# Nanobody mutations against a dihydroneopterin aldolase

The starting design is a 123-residue nanobody that sits on 7,8-dihydroneopterin aldolase from a Bacteroidota bacterium, with CDR3 along a strand of the target and CDR2 against a neighbouring helix. All structures and changes in binding described here are computed, and none has been checked by experiment.

Target sequence: MVTIELEEIEFYAHHGCFDEERTIGTRFTVSLTIKARVDRAVDSDKLQDTIDYQQIVEITASEMKRPSNLLEHVAGRIASALMNSFPAIEKIKVKVSKMNPPLCCHTNKVSVCIQQSREKP

Starting nanobody: QVQLQESGGGLVQAGGSLRLSCTASGRTLSTYNVGWFRQAPGKDREFVAAISRAGGITDNAGSVKGRFTISRDNAKNTVYLQMNSLKPEDTAVYYCAATRLYGADAEEGYSYWGQGTQVTVSS

In silico complex, binder last:
Amino acid sequence: MVTIELEEIEFYAHHGCFDEERTIGTRFTVSLTIKARVDRAVDSDKLQDTIDYQQIVEITASEMKRPSNLLEHVAGRIASALMNSFPAIEKIKVKVSKMNPPLCCHTNKVSVCIQQSREKP
Amino acid sequence: QVQLQESGGGLVQAGGSLRLSCTASGRTLSTYNVGWFRQAPGKDREFVAAISRAGGITDNAGSVKGRFTISRDNAKNTVYLQMNSLKPEDTAVYYCAATRLYGADAEEGYSYWGQGTQVTVSS
């Protein structure tokens, strides 16, 4: 079991409930922690024996392009899309952060983190 | 720091085509997502098209969809905007811009900007 981490992939996106968030957009980051059955790549040194992280980024970007009202919802869509696309993934942790959120309080970011595991038969 | 230079602008008749190029110096462009913007006289700068650094994701503004194609050649450190079926409304200064952000469709999402190249479409 190998852990793959993509930390703070940077996005511009339109998630949120407010019209300005949907129209103007703002900066987000996505962090992924992926536990996958790709142990063969440890010895083979072959790209085909692991999960191509460029493909991981492209799937994540596709989900980030479609706006959601809630960070929980977009995090869930990313987790499901990656789990469906890569059967070798056993567990995934998805953290979505909105930078400089339009809140009553002063904060640099709001983050939602979810985990999803593959269900055994 | 990446420095961007646009080229390929000029005067063209309506219905014609132009190909804009954006080249980079300093750092390689292959680690950046690239967008094209345009600004007509008296108007705000508007998004035209964007391409991800690997080239797998493209986005086009609705006003140019089907007419403009963004592409890149990372070996040549260059991004292209092929503009077909040009209209007088396409007259503007065209800017390329670079960012680390995926999905940026607004100028606020871009960190590095070229100086611009003029495109004029006559009727």

Numbering is sequential along each chain and follows no antibody scheme. In CDR3, Leu101 rests on the target's Glu10, Phe11, Tyr12 and Arg27. Tyr102 lies against target Ile9, Phe11 and Val57, and its backbone hydrogen-bonds to the backbone of Glu10 and Tyr12. Ala104 and Ala106 also touch Tyr12, while Asp105 hydrogen-bonds to target His14 and forms a salt bridge with Lys65. In CDR2, Ala54 meets target Gln54, Ile57 meets Glu58, and Asp59 also pairs with Lys65.

Every mutation is in the nanobody. Each mutant is built from and compared with the parent, meaning the best design up to that point.

## Tyr102Gly

Predicted affinity falls sharply with Tyr102Gly. The mutant has no reliable placement on the target. Glycine removes the ring that covers target Ile9, Phe11 and Val57, and its flexibility may also loosen the backbone pairing with the strand.

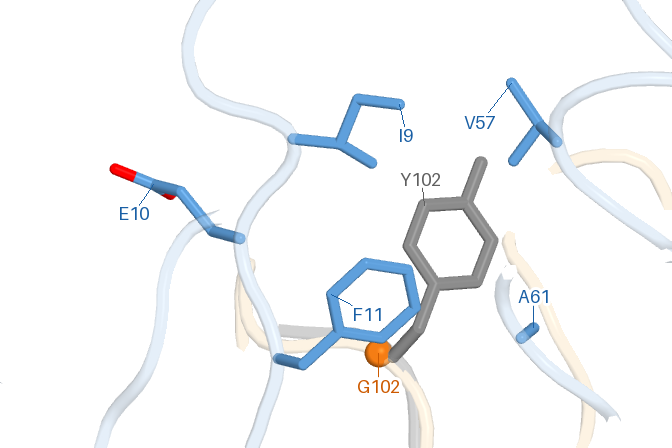
Tyr102Gly near target Ile9, Glu10, Phe11, Val57 and Ala61, with the old side chain gray, the new one orange and target residues blue. Dashes in these pictures mark polar contacts in a single prediction; a bond that most other predictions lack is treated as absent in the text.

## Arg100Lys

Arg100Lys leaves predicted affinity about where it was. Both side chains are long and positive, and each only grazes target Glu10, so the swap alters little. The parent is kept.

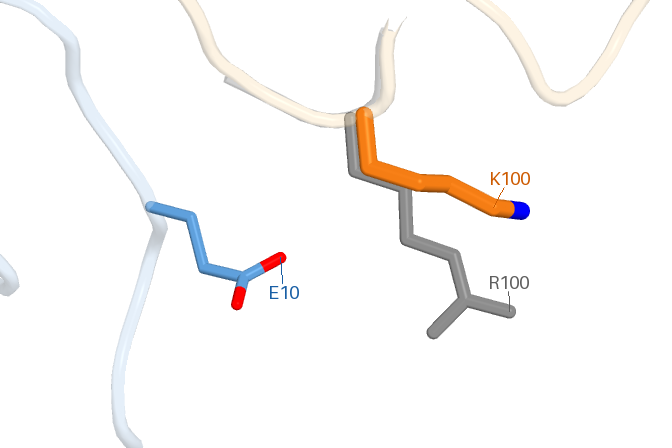
Arg100Lys beside target Glu10.

## Arg100Tyr/Gly103Gln

The Arg100Tyr/Gly103Gln mutant is expected to be a much weaker binder. In the parent, Arg100 brushes target Glu10 and Gly103 brushes Tyr12 and Lys65, whereas the mutant cannot be positioned with confidence. Lost charge at 100 or added bulk at either site could be responsible, and the pair does not separate them.

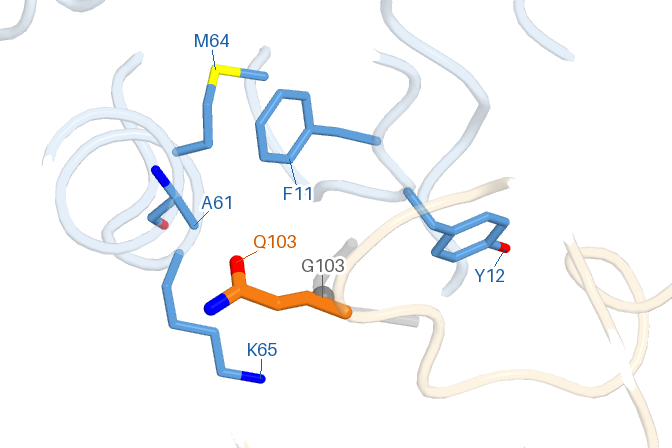
The Gly103Gln mutation of the pair, with target Phe11, Tyr12, Ala61, Met64 and Lys65.

## Gly56Arg

With Gly56Arg, predicted affinity is essentially unchanged. Glycine hardly reaches target Glu58, while arginine lies against it and forms a salt bridge. An exposed ion pair may only repay the cost of desolvating and ordering a long side chain. The mutation is set aside.

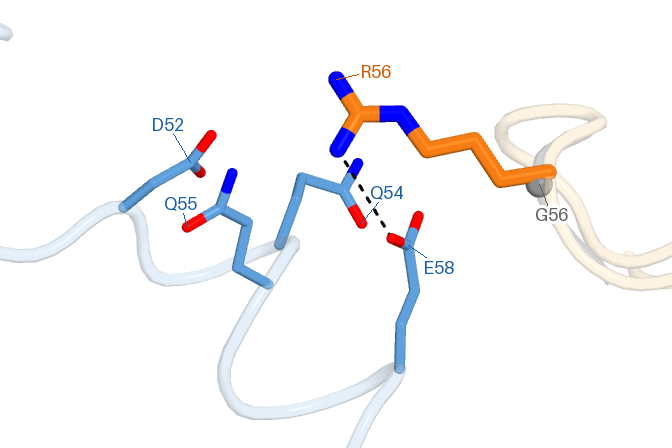
Gly56Arg with target Asp52, Gln54, Gln55 and Glu58.

## Gly103Asn

Gly103Asn is expected to make a stronger binder. Where glycine makes only glancing contact, asparagine hydrogen-bonds to the backbone of target Ala61 and rests against Lys65. Its short amide seems well sized to link CDR3 to the helix. This mutant becomes the parent.

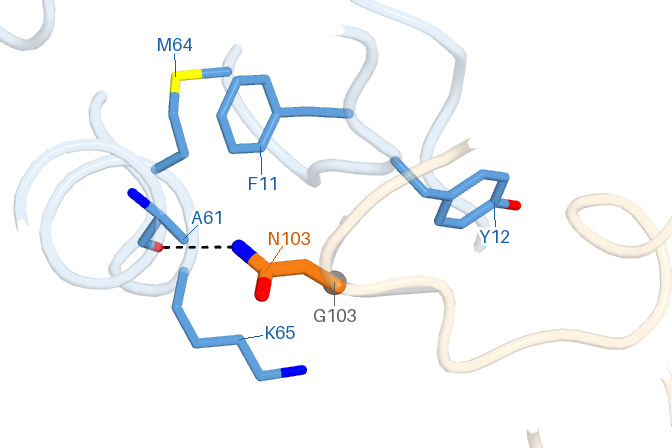
Gly103Asn among target Phe11, Tyr12, Ala61, Met64 and Lys65.

## Gly56Arg

On the Asn103 parent, Gly56Arg again makes no appreciable difference to predicted affinity. Arginine now forms salt bridges with target Asp52 and Glu58 and lies along Glu58, but the nanobody's Ala54 loses its contact with target Gln54. The gain and loss may cancel, and the parent stays.

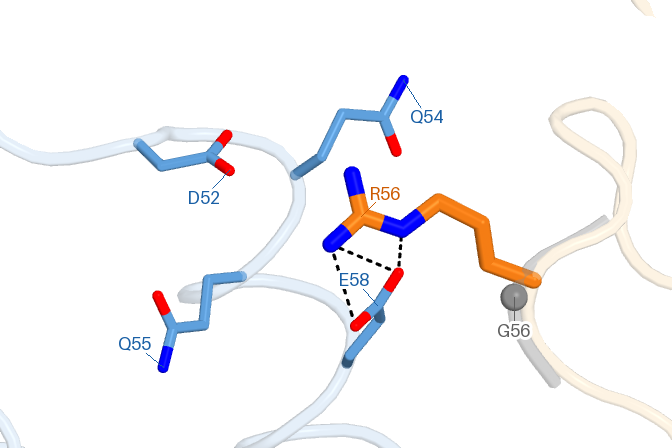
Gly56Arg shown against target Asp52, Gln54, Gln55 and Glu58.

## Tyr102Leu

Predicted affinity rises with Tyr102Leu. Leucine keeps the backbone hydrogen bonds to target Glu10 and Tyr12 and the packing on Phe11, but gives up Ile9 and Val57. The nanobody's Ala54 also leaves target Gln54. These losses do not explain the gain, though a smaller hydrophobic side chain may let the strands pair more comfortably. Leu102 is carried forward.

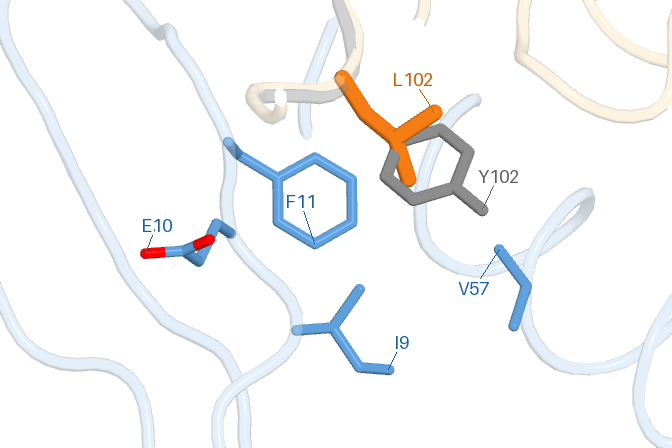
Tyr102Leu with target Ile9, Glu10, Phe11 and Val57.

## Gly56Arg/Ala106Met

Together, Gly56Arg/Ala106Met give a design expected to be a stronger binder. Unlike glycine, Arg56 packs against target Gln54 and Glu58, hydrogen-bonding to the first and forming a salt bridge with the second. Met106 keeps alanine's contact with target Tyr12 and extends to Ile24, covering more nonpolar surface.

The earlier neutral results for Gly56Arg make methionine a tempting explanation. However, those mutants had different parents and Ala106Met is never tested alone, so the credit belongs to the pair. Both mutations enter the parent.

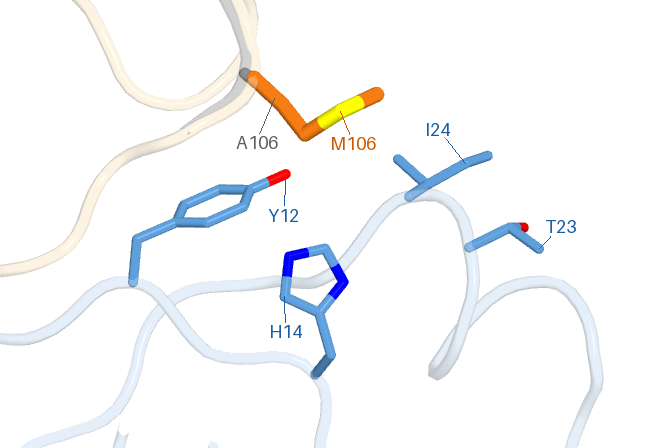
The Ala106Met mutation of the pair, near target Tyr12, His14, Thr23 and Ile24.

## Leu101Phe/Leu102Asn

Leu101Phe/Leu102Asn causes a large fall in predicted affinity. No dependable binding mode emerges. The parent's leucines both touch target Phe11, with Leu101 also covering Glu10, Tyr12 and Arg27. A rigid ring may crowd position 101, or a polar amide may suit the nonpolar surroundings of 102 poorly, but neither effect is isolated.

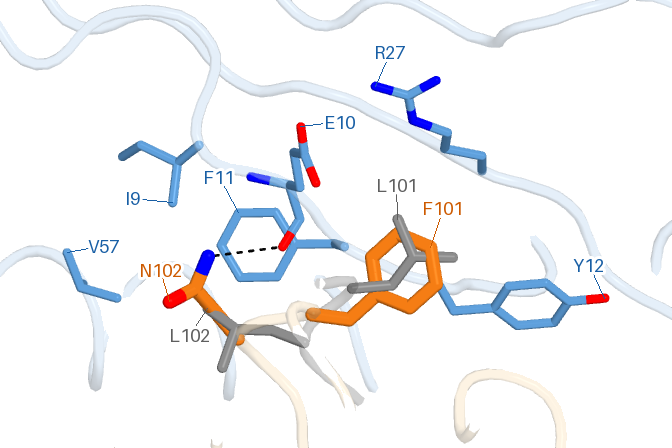
Leu101Phe/Leu102Asn with target Ile9, Glu10, Phe11, Tyr12, Arg27 and Val57.

## Leu101Gly

Leu101Gly is expected to be a far weaker binder. Its position on the target is uncertain. Without leucine, no side chain is left here to cover target Glu10, Phe11, Tyr12 and Arg27, and the loop probably becomes more mobile next to its backbone pairing.

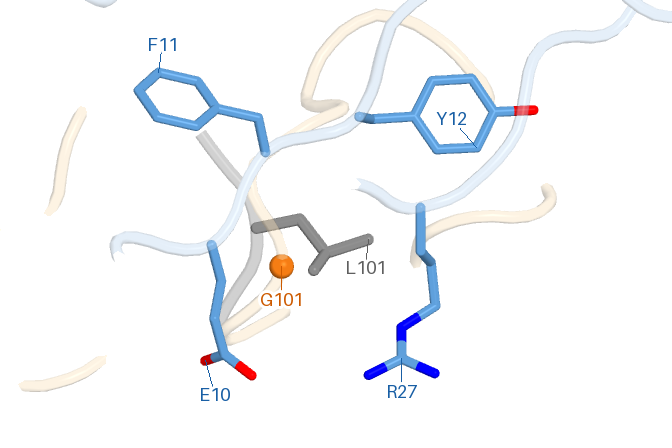
Leu101Gly overlaid on the parent's pose, with target Glu10, Phe11, Tyr12 and Arg27.

## Leu101Met

Predicted affinity holds steady with Leu101Met. Methionine is hydrophobic, close to leucine in size, and touches the same target residues: Glu10, Phe11, Tyr12 and Arg27. The site appears to accept either shape, and the parent keeps leucine.

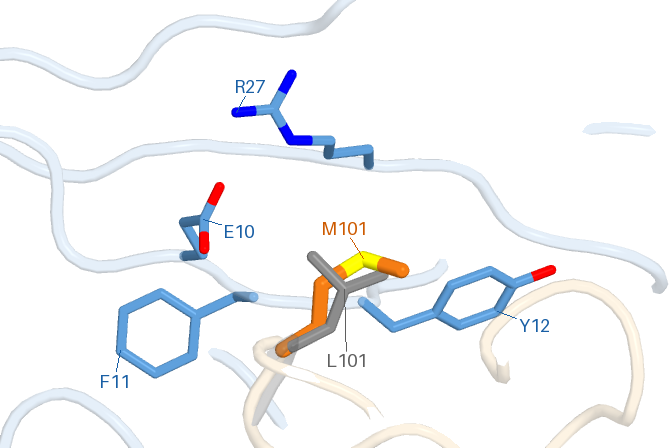
Leu101Met against target Glu10, Phe11, Tyr12 and Arg27.

## Leu101Pro

The Leu101Pro mutant is expected to bind about as well as the parent. Proline preserves leucine's contacts, and the nanobody's Glu108 newly touches target Ile24. Taken with the methionine and glycine mutants, this suggests that position 101 needs some nonpolar bulk but is tolerant about its shape. Leucine again stays.

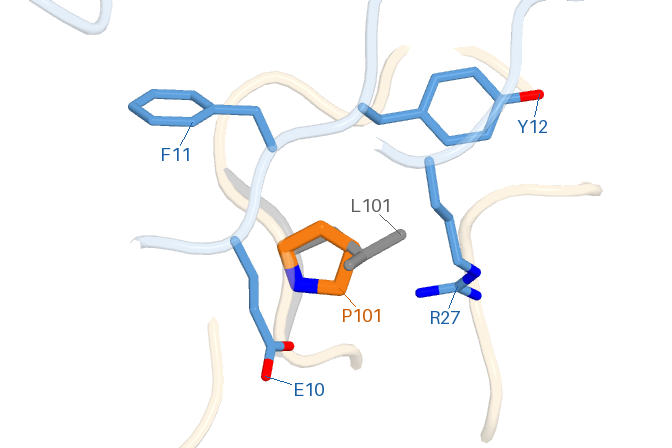
Leu101Pro against target Glu10, Phe11, Tyr12 and Arg27.

## Gly109Gln

Gly109Gln lowers predicted affinity steeply. Glycine only skims target Tyr12, yet the mutant has no trustworthy pose, so lost contacts are an unlikely explanation. CDR3 may need a backbone conformation that glycine readily adopts, or may have no room for a side chain here.

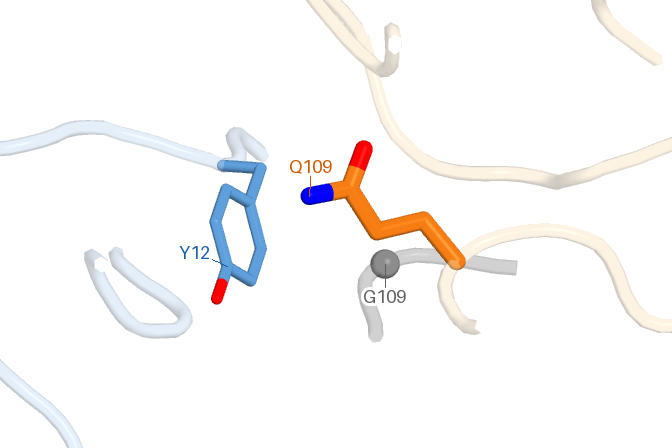
Gly109Gln beside target Tyr12.

## Leu102Tyr/Asp105His

A much weaker binder is expected from Leu102Tyr/Asp105His. Tyr102 keeps the backbone pairing and the Phe11 contact, and adds target Ile9, Val57 and Ala61. His105 has no lasting contact with the target, so aspartate's hydrogen bond and packing with His14 and its salt bridge with Lys65 are gone.

CDR2 rearranges too. Arg56 loses target Gln54 and its salt bridge with Glu58, while Arg53 touches Gln54, Ala54 touches Glu58, and Ser52 hydrogen-bonds to Glu58. Losing the acid beside Lys65 is plausibly costly, but this mutant also reverses the favorable Tyr102Leu, so the blame cannot be assigned to either alone.

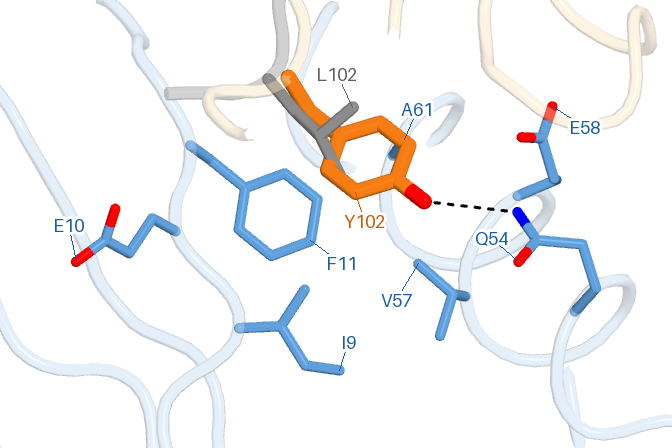
The Leu102Tyr mutation of the pair, with target Ile9, Glu10, Phe11, Gln54, Val57, Glu58 and Ala61.

## Ala104Val

Predicted affinity falls with Ala104Val. Valine touches target Tyr12 just as alanine does and gains no new partner, while Arg56 loses its hydrogen bond to target Gln54. The branched side chain may nudge the nanobody enough to disturb CDR2. Alanine is retained.

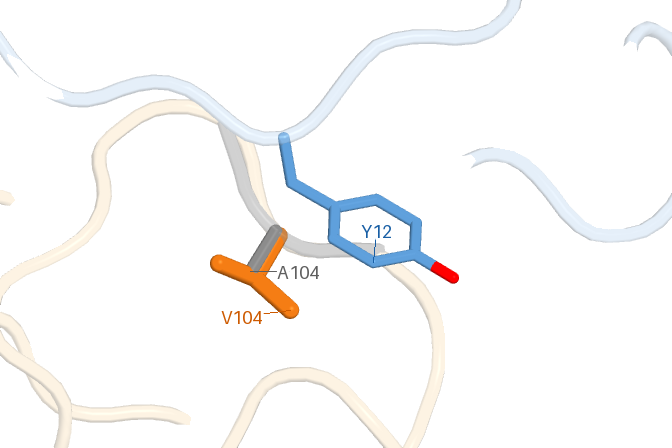
Ala104Val beside target Tyr12.

## Gly109Tyr

Gly109Tyr is expected to bind far more weakly than the parent. Glycine's faint contact with target Tyr12 gives way to a complex that cannot be modelled with confidence. Since both an amide and an aromatic side chain fare badly here, a need for glycine's small size or backbone freedom is the likelier cause.

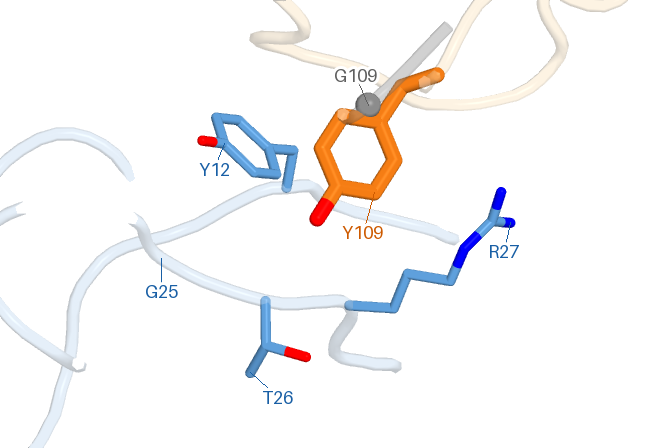
Gly109Tyr with target Tyr12, Gly25, Thr26 and Arg27.

## Ile57Arg

With Ile57Arg, predicted affinity drops by a large margin. Isoleucine rests on target Glu58, but arginine forms no salt bridge there and only brushes Ala61, Ser62 and Lys65. The hydrogen bonds from Arg56 to target Gln54 and from Asp105 to His14 also disappear. Lost packing and a positive charge near Lys65 may together unsettle both loops.

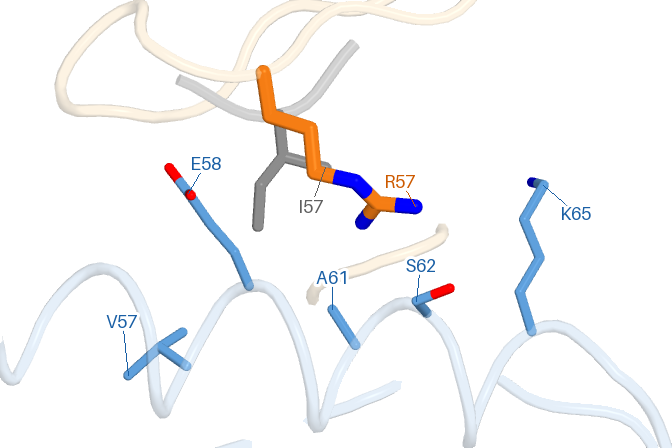
Ile57Arg with target Val57, Glu58, Ala61, Ser62 and Lys65.

## The resulting design

The best design overall is Gly56Arg/Tyr102Leu/Gly103Asn/Ala106Met, which is expected to be a much stronger binder than the starting nanobody. Its interface is modelled with confidence and includes a salt bridge between Arg100 and target Glu10.

Final nanobody: QVQLQESGGGLVQAGGSLRLSCTASGRTLSTYNVGWFRQAPGKDREFVAAISRAGRITDNAGSVKGRFTISRDNAKNTVYLQMNSLKPEDTAVYYCAATRLLNADMEEGYSYWGQGTQVTVSS

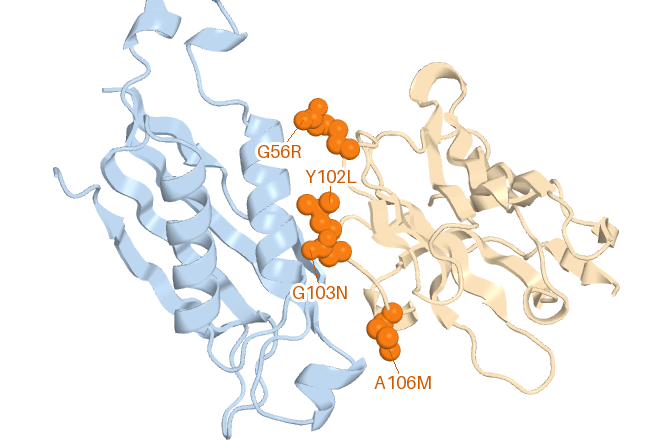
The whole final complex, with the target pale blue, the nanobody pale orange and side chains that differ from the start as orange spheres.

## What the target wants from a binder

The predictions favor a CDR3 that pairs its backbone with the target strand at Glu10 and Tyr12 and covers Phe11 with moderate hydrophobic side chains. Leucine, methionine and proline serve about equally at nanobody position 101, and leucine is preferred to tyrosine at 102. Asparagine at 103 ties this loop to the helix at target Ala61. Around target Tyr12, the favored arrangement is alanine at 104, glycine at 109 and methionine at 106 reaching Ile24, although methionine's benefit is seen only together with Arg56.

Around this core, the favored design complements the target's charges: Asp59 and Asp105 face Lys65, Arg56 faces Glu58, and Arg100 faces Glu10. Ile57 supplies nonpolar packing on the helix. Extra salt bridges or extra contacts do not by themselves guarantee higher predicted affinity.

The predictions argue against glycine at 101 or 102, a branched side chain such as valine at 104, large side chains at 109 and arginine at 57. Tyr100, Gln103, Phe101, Asn102 and His105 appear only in unfavorable double mutants, so they warrant caution although their individual effects are unknown.